# Antibody Fv replacements at a thioredoxin interface

The target was thioredoxin from Candidatus Pelagibacterales.

Target sequence: MLIDFTDSDFETKVKNEEVSILQFSAAWCAPCKVLKPIMEKLSDEFKDKANFYYADIDEKAINSASAAAVRGVPTVVVYKKGLEVARKVGGLPEQQMRDFLKENL

Starting Fv, numbered sequentially along each chain: VH: QVQLVQSGAEVKKPGASVKVSCRASGYTFIYHLHSWVRQAPGQGLEWMGWISAGFDITDYSQKLQGRVTMTTDTSTNTVYMELRTLQSDDTAVYYCARLEPLISGFIITFSIDVWGQGTTVTVSS VL: DVVMTQSPLSLPVTLGQPASISCRSSQSRLGSLLRSGLNWFQQGPGQSPRRLIYKASNRSSGVPDRFSGSGSGTDFTLKISRVEAEDVGVYYCMQSLQDPQTFGGGTKVEIK

Co-folded model of the target and the binder:
Amino acid sequence: MLIDFTDSDFETKVKNEEVSILQFSAAWCAPCKVLKPIMEKLSDEFKDKANFYYADIDEKAINSASAAAVRGVPTVVVYKKGLEVARKVGGLPEQQMRDFLKENL
Amino acid sequence: QVQLVQSGAEVKKPGASVKVSCRASGYTFIYHLHSWVRQAPGQGLEWMGWISAGFDITDYSQKLQGRVTMTTDTSTNTVYMELRTLQSDDTAVYYCARLEPLISGFIITFSIDVWGQGTTVTVSS
Amino acid sequence: DVVMTQSPLSLPVTLGQPASISCRSSQSRLGSLLRSGLNWFQQGPGQSPRRLIYKASNRSSGVPDRFSGSGSGTDFTLKISRVEAEDVGVYYCMQSLQDPQTFGGGTKVEIK
């Protein structure tokens, strides 16, 4: 399950979690709509390994997108204790996204 | 009133280091990238890089990589730029700047919407 | 790196007359997206720069409507419809589409 991300969640949650996965997206973004169900499936597959967040740049996550230097949507970023360890710009097919997550969990 | 207030002028000798501060007020500091841009006497503007206090990330110009370090202090909303191994051609006015995220289609660009007053650094023997 | 080339380098103008400044990008591959990150700045004598235009044609808050930006692809223009004494200074374009962010070489506007 993807957790709806708000800008305050970075300081209060993500910085304290062993692994956090943020999907920066927007509702109007067609590649983001394709990626979202893939990430929902992967969030269940890896639920014991990481917390998965959906960060809408047009709503409650624009400030975090800014501070994370996100230059396009969708962008998936892996954090460990609030430190970025990897990012993937653009959408990926499910298996490629799974491989990306496994490499960085 | 959004403000960026920088530390005062510095005179340094070649080989020394300088650390310029930039205190932000009037906005949420950790939500913005901050850049440093310098201007040698009579010359144009040169991008040095940016830093995020909120996400602890930086990007430095390749020309300055290895000599520049940017840091922040979120308790005082202050950005620092340190330039090491100074040479005479590092003589410039150093500006801190706030970056504004601008959404356009699928992309986000980062424009400079606020500039500090500048800090003159003079490197002379 | 994306090189931004401005012309003219020096632009003497008569008060009340129009002025036009050109900015061209070295990379056509970015051209369709470049306007999303094309900025114009004004730097008065002894002053910090201030932003005039973002996204090629949007005026920043507090910028008089005599300033306008246009262009697409690799070619962009800043126009001042009627130059005033306070418009003296150096004007810079900048692309913020990708790092390193790069500035044009500047255009010095001065009153004849």

Structures and binding changes were all predicted for each variant, not measured.

## 1. Heavy I30V

Heavy I30V ranked level with the starting design, which remained the parent. In CDR-H1, isoleucine had only grazed target E11 and A67, and valine still brushed A67. The missing methyl group apparently mattered little.

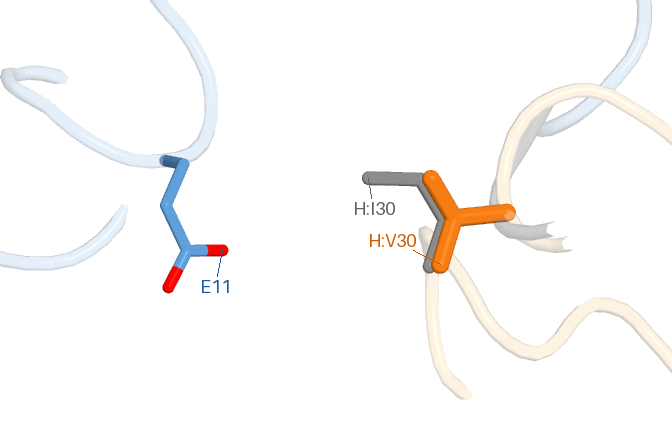
Heavy I30V near target E11, with the old side chain gray, the new one orange and target residues blue. Each close-up shows one of several predicted models, with close polar atoms joined by dashes; the description keeps to bonds found in a majority of the models.

## 2. Heavy G54T

The calculation disfavored heavy G54T, and it was dropped. This CDR-H2 glycine had skimmed target F10, E11 and K15, whereas threonine rested against F10 and A67. Meanwhile, heavy Y31 lost target D7 and heavy F55 lost target S64, so the added packing may not have covered its cost.

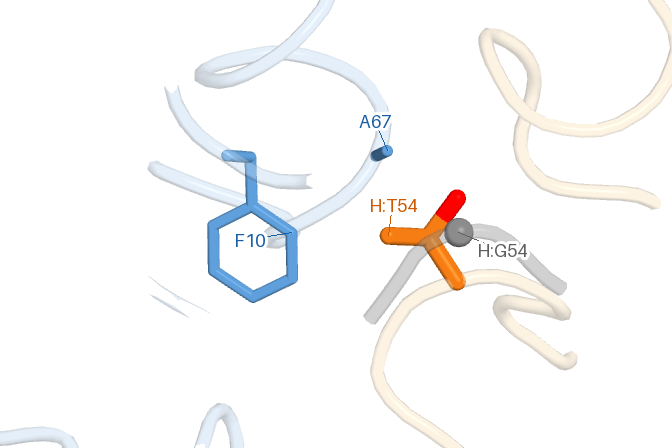
Heavy G54T beside target F10 and A67.

## 3. Heavy G54R + F110Y

Heavy G54R + F110Y ranked higher and became the parent. Arginine lay against target F10 and A67 and formed a salt bridge with E11. In CDR-H3, tyrosine kept phenylalanine's contacts with target S66, A69, V70 and R71, adding a hydrogen bond to the V70 backbone. Either new polar interaction could have helped.

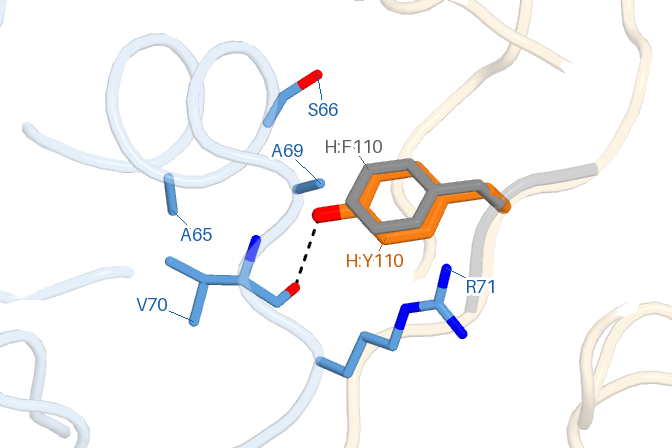
Heavy F110Y among target S66, A69, V70 and R71.

## 4. Heavy L33M + Y110D

Heavy L33M + Y110D was expected to reduce affinity sharply and was discarded. Methionine in CDR-H1 added target A67 to leucine's A69 contact. Aspartate made a hydrogen bond to target S66 and a salt bridge with R71, but gave up the ring's packing and its bond to V70. Charge pairing probably could not replace that broad surface.

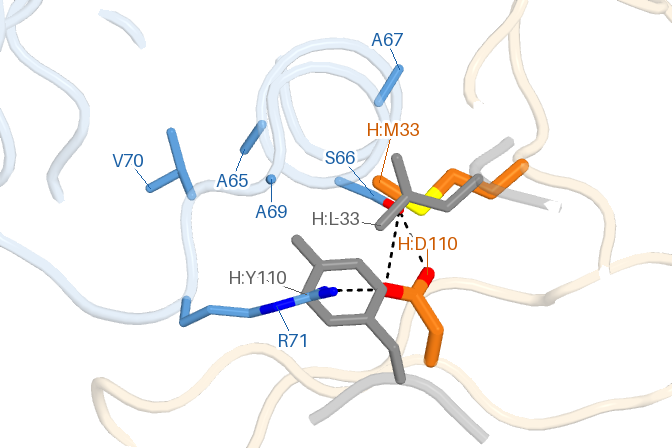
Heavy Y110D and L33M around target S66, A67, A69, V70 and R71.

## 5. Heavy L33M

Alone, heavy L33M ranked lower, leaving the parent unchanged. Methionine touched target A69 as leucine had, but heavy Y110 lost its own contact there. This milder setback suggested that Y110D had caused the additional damage in variant 4.

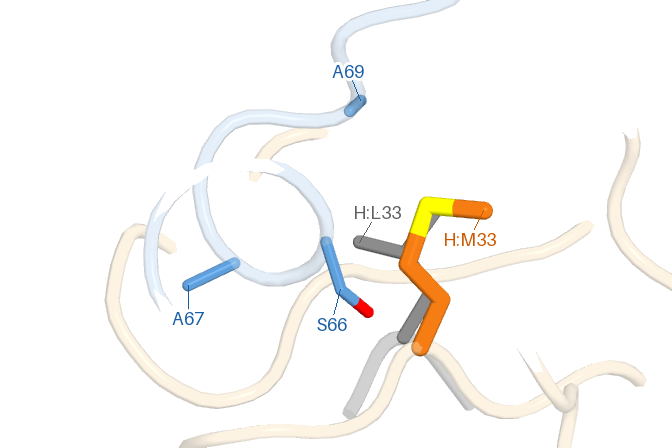
Heavy L33M near target S66, A67 and A69.

## 6. Heavy F55S

The calculation favored heavy F55S, which was carried forward. Phenylalanine had leaned on target F10, A67, A68 and Y79, while serine scarcely reached A67. Lost packing would not explain a gain, but neighboring heavy R54 acquired a hydrogen bond to target S64. Removing the ring may have let the arginine settle better.

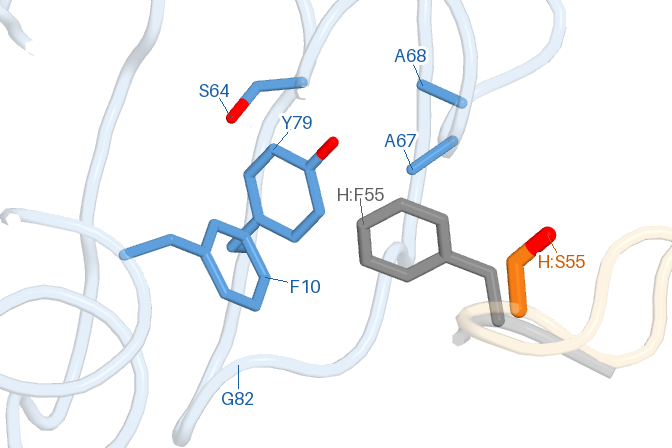
Heavy F55S near target F10, S64, A67, A68 and Y79.

## 7. Heavy R54S + F106V

Heavy R54S + F106V ranked below the parent and was set aside. Serine retained target A67 but lost the F10 contact, E11 salt bridge and S64 hydrogen bond. In CDR-H3, valine preserved the backbone hydrogen bond with target V73 and added packing against C29 and V73. Losing arginine seemed the likelier cause, though it was not isolated.

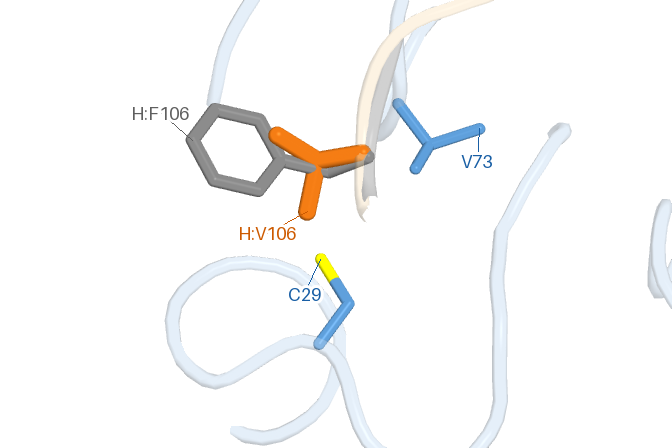
Heavy F106V beside target C29 and V73.

## 8. Heavy L33K + S52A

Heavy L33K + S52A was strongly disfavored and was not kept. Lysine still met target A69 but brought positive charge close to R71. Alanine lacked the hydroxyl with which heavy S52 had bonded to the target A67 backbone. Repulsion, the missing bond or both could have been responsible.

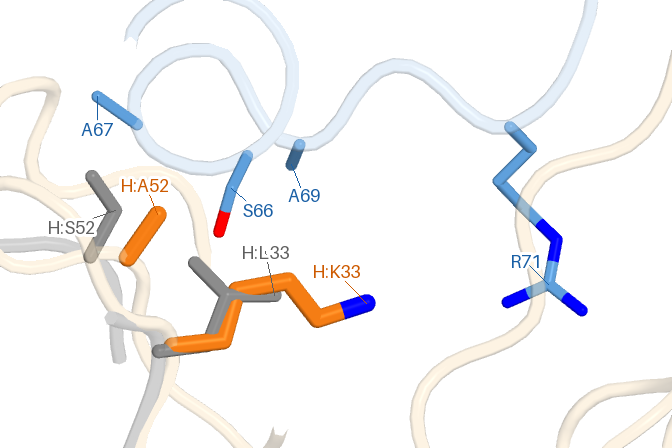
Heavy L33K and S52A near target A67, A69 and R71.

## 9. Heavy I108P + Y110K

With heavy I108P + Y110K, the ranking fell steeply and the parent stayed. The complex could not be modelled reliably, so the new contacts were unknown. In CDR-H3, isoleucine had nestled against target I57, V70 and R71, pairing backbones with R71. Proline lacks the amide hydrogen for such pairing, and lysine would replace tyrosine's ring with a positive charge near target R71.

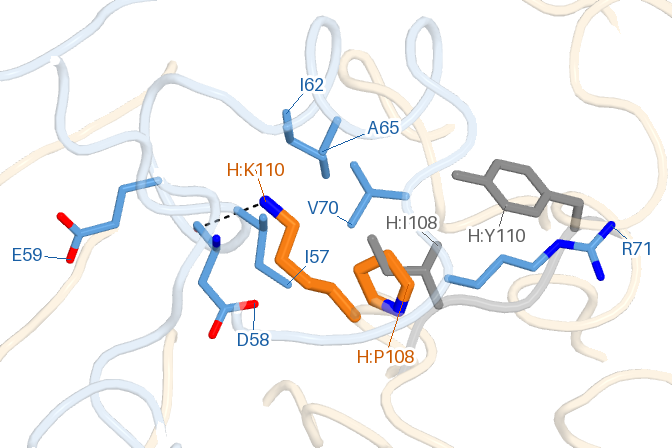
Heavy I108P and Y110K with target I57, A65, V70 and R71.

## 10. Heavy I107P

Heavy I107P was expected to reduce affinity and was dropped. Isoleucine had only brushed target R71 and G72, and proline made no consistent contact. However, heavy F106 lost its backbone bond with target V73, and heavy P101 lost target I62. Proline probably distorted the surrounding CDR-H3 loop.

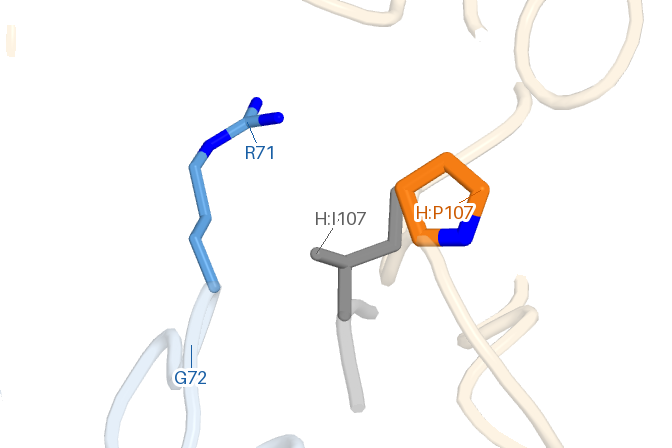
Heavy I107P near target R71 and G72.

## 11. Heavy I108D

Heavy I108D ranked far lower, so the parent stood. No dependable binding geometry emerged. Burying a carboxylate where isoleucine had met target I57 and V70 would likely be costly, even with R71 nearby.

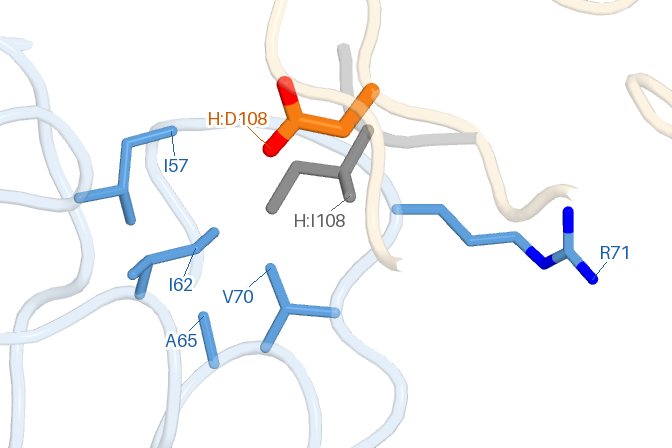
Heavy I108D laid onto the parent's pose, near target I57, V70 and R71.

## 12. Heavy S52E + F106Y

The calculation heavily disfavored heavy S52E + F106Y, and neither was retained. Glutamate traded serine's bond to the target A67 backbone for contact with A68 and A69, while heavy R54 lost its bond to target S64. Tyrosine kept the backbone link to target V73 and reached W28. An acid against two alanines looked the more likely culprit.

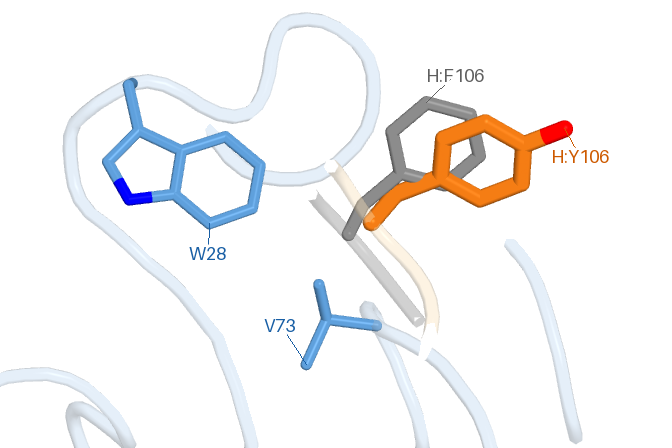
Heavy F106Y beside target W28 and V73.

## 13. Heavy P101L + F106G

Heavy P101L + F106G was expected to enhance affinity and became the parent. In CDR-H3, leucine kept proline's contacts with target I62 and S66 and added A65. Glycine only grazed target W28, and the backbone bonds to target V73 and R71 disappeared. Heavy I108 gained target G72, heavy Y110 regained R71, and heavy S55 bonded to target E84. Better filling by leucine or a more flexible loop could have explained the gain.

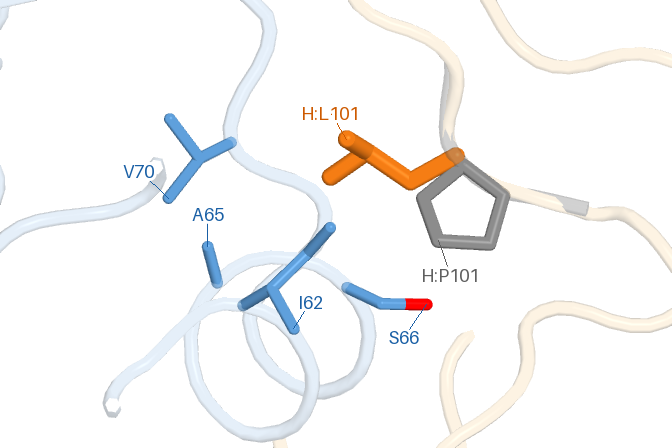
Heavy P101L against target I62, A65 and S66.

## 14. Heavy I103Y + Y110F

Heavy I103Y + Y110F ranked much lower and was discarded. In CDR-H3, the new tyrosine exchanged isoleucine's contact with target I57 for packing and hydrogen bonds with W28 and D58. Phenylalanine kept the aromatic contacts but lost the bond to target V70, and heavy S55 let go of target E84. The new bonds apparently did not offset these losses.

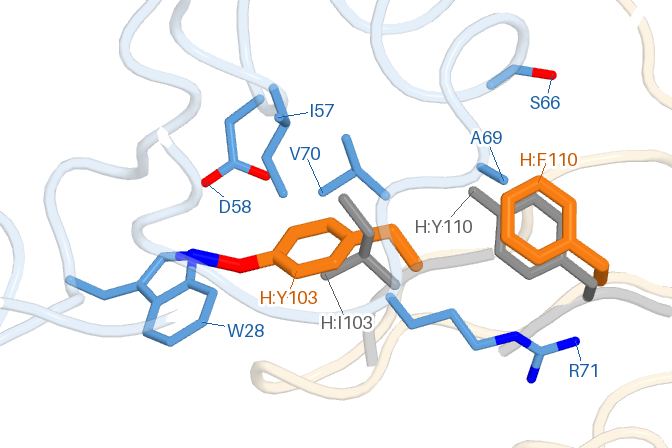
Heavy Y110F and I103Y with target W28, I57, D58, V70 and R71.

## 15. Heavy S55N + I108V

Heavy S55N + I108V was disfavored, and the parent was retained. Serine had touched target A68 and bonded to E84 and R87, whereas asparagine kept only E84. The shorter valine held on to target R71 but lost I57, V70 and G72. Either retreat could have hurt.

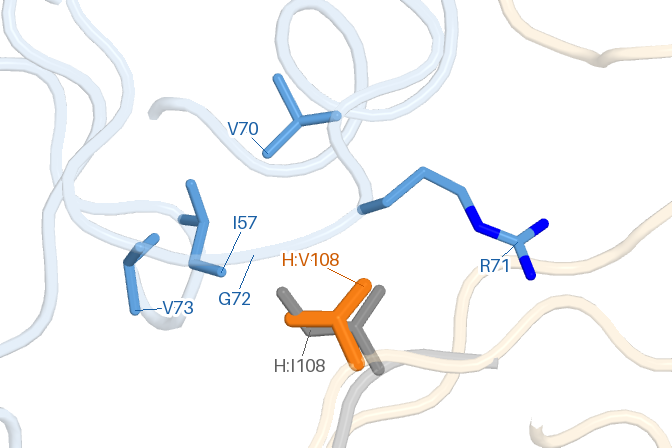
Heavy I108V near target I57, V70, R71 and G72.

## 16. Heavy Y31V

Heavy Y31V ranked lower and was not adopted. In CDR-H1, valine preserved tyrosine's contact with target N63 and its backbone hydrogen bonds to S66 and A67, so the contacts did not explain the decline.

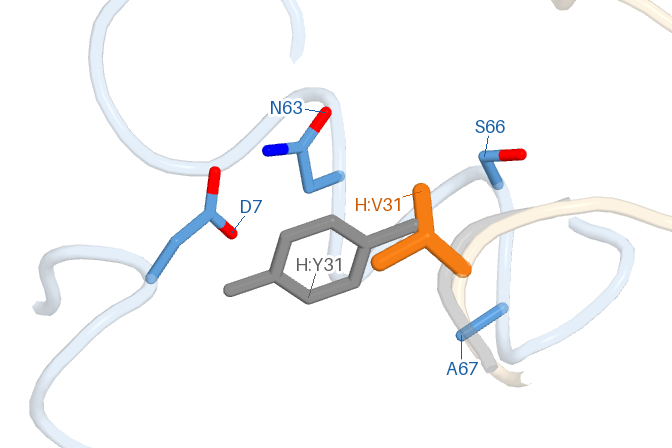
Heavy Y31V near target N63, S66 and A67.

## What the predictions favored

Variant 13 was the best design, carrying heavy G54R + F55S + P101L + F106G + F110Y. It ranked far above the start, with a confidently predicted interface.

Final Fv: VH: QVQLVQSGAEVKKPGASVKVSCRASGYTFIYHLHSWVRQAPGQGLEWMGWISARSDITDYSQKLQGRVTMTTDTSTNTVYMELRTLQSDDTAVYYCARLELLISGGIITYSIDVWGQGTTVTVSS VL: DVVMTQSPLSLPVTLGQPASISCRSSQSRLGSLLRSGLNWFQQGPGQSPRRLIYKASNRSSGVPDRFSGSGSGTDFTLKISRVEAEDVGVYYCMQSLQDPQTFGGGTKVEIK

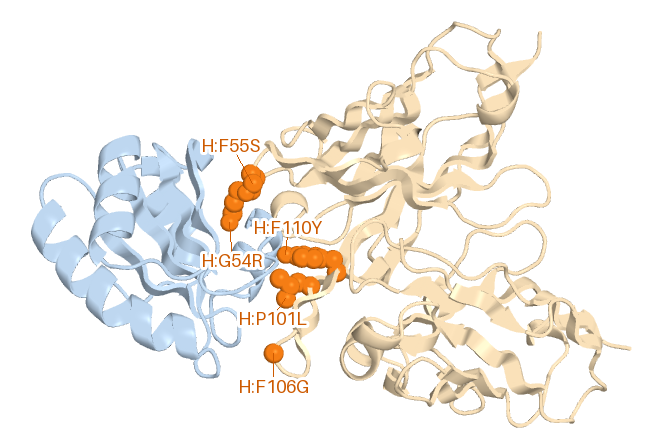
The final complex, with the target pale blue, the binder pale orange and side chains that differ from the start as orange spheres.

The predictions favored hydrophobic CDR-H3 side chains across target I57, I62, A65 and V70: isoleucine at heavy 103 and 108, and leucine at 101 when paired with glycine at 106. At heavy 110, they favored an aromatic ring along target A69 to R71, probably helped by a hydroxyl bonding to the V70 backbone. Light D99 supplied the countercharge to target R71.

In CDR-H2, the preferred arrangement was arginine at heavy 54, reaching target F10 and S64, between small serines at 52 and 55, which bonded to the target A67 backbone and to E84 and R87, respectively. In CDR-H1, heavy Y31 and L33 were best left in place, against target N63 and A69.

The calculations argued against charged replacements at heavy 33, 52, 108 and 110 and prolines at 107 and 108, although most were tested in pairs. Extra contacts alone were a poor guide, since several variants gained them while disturbing their neighbors and ranking lower.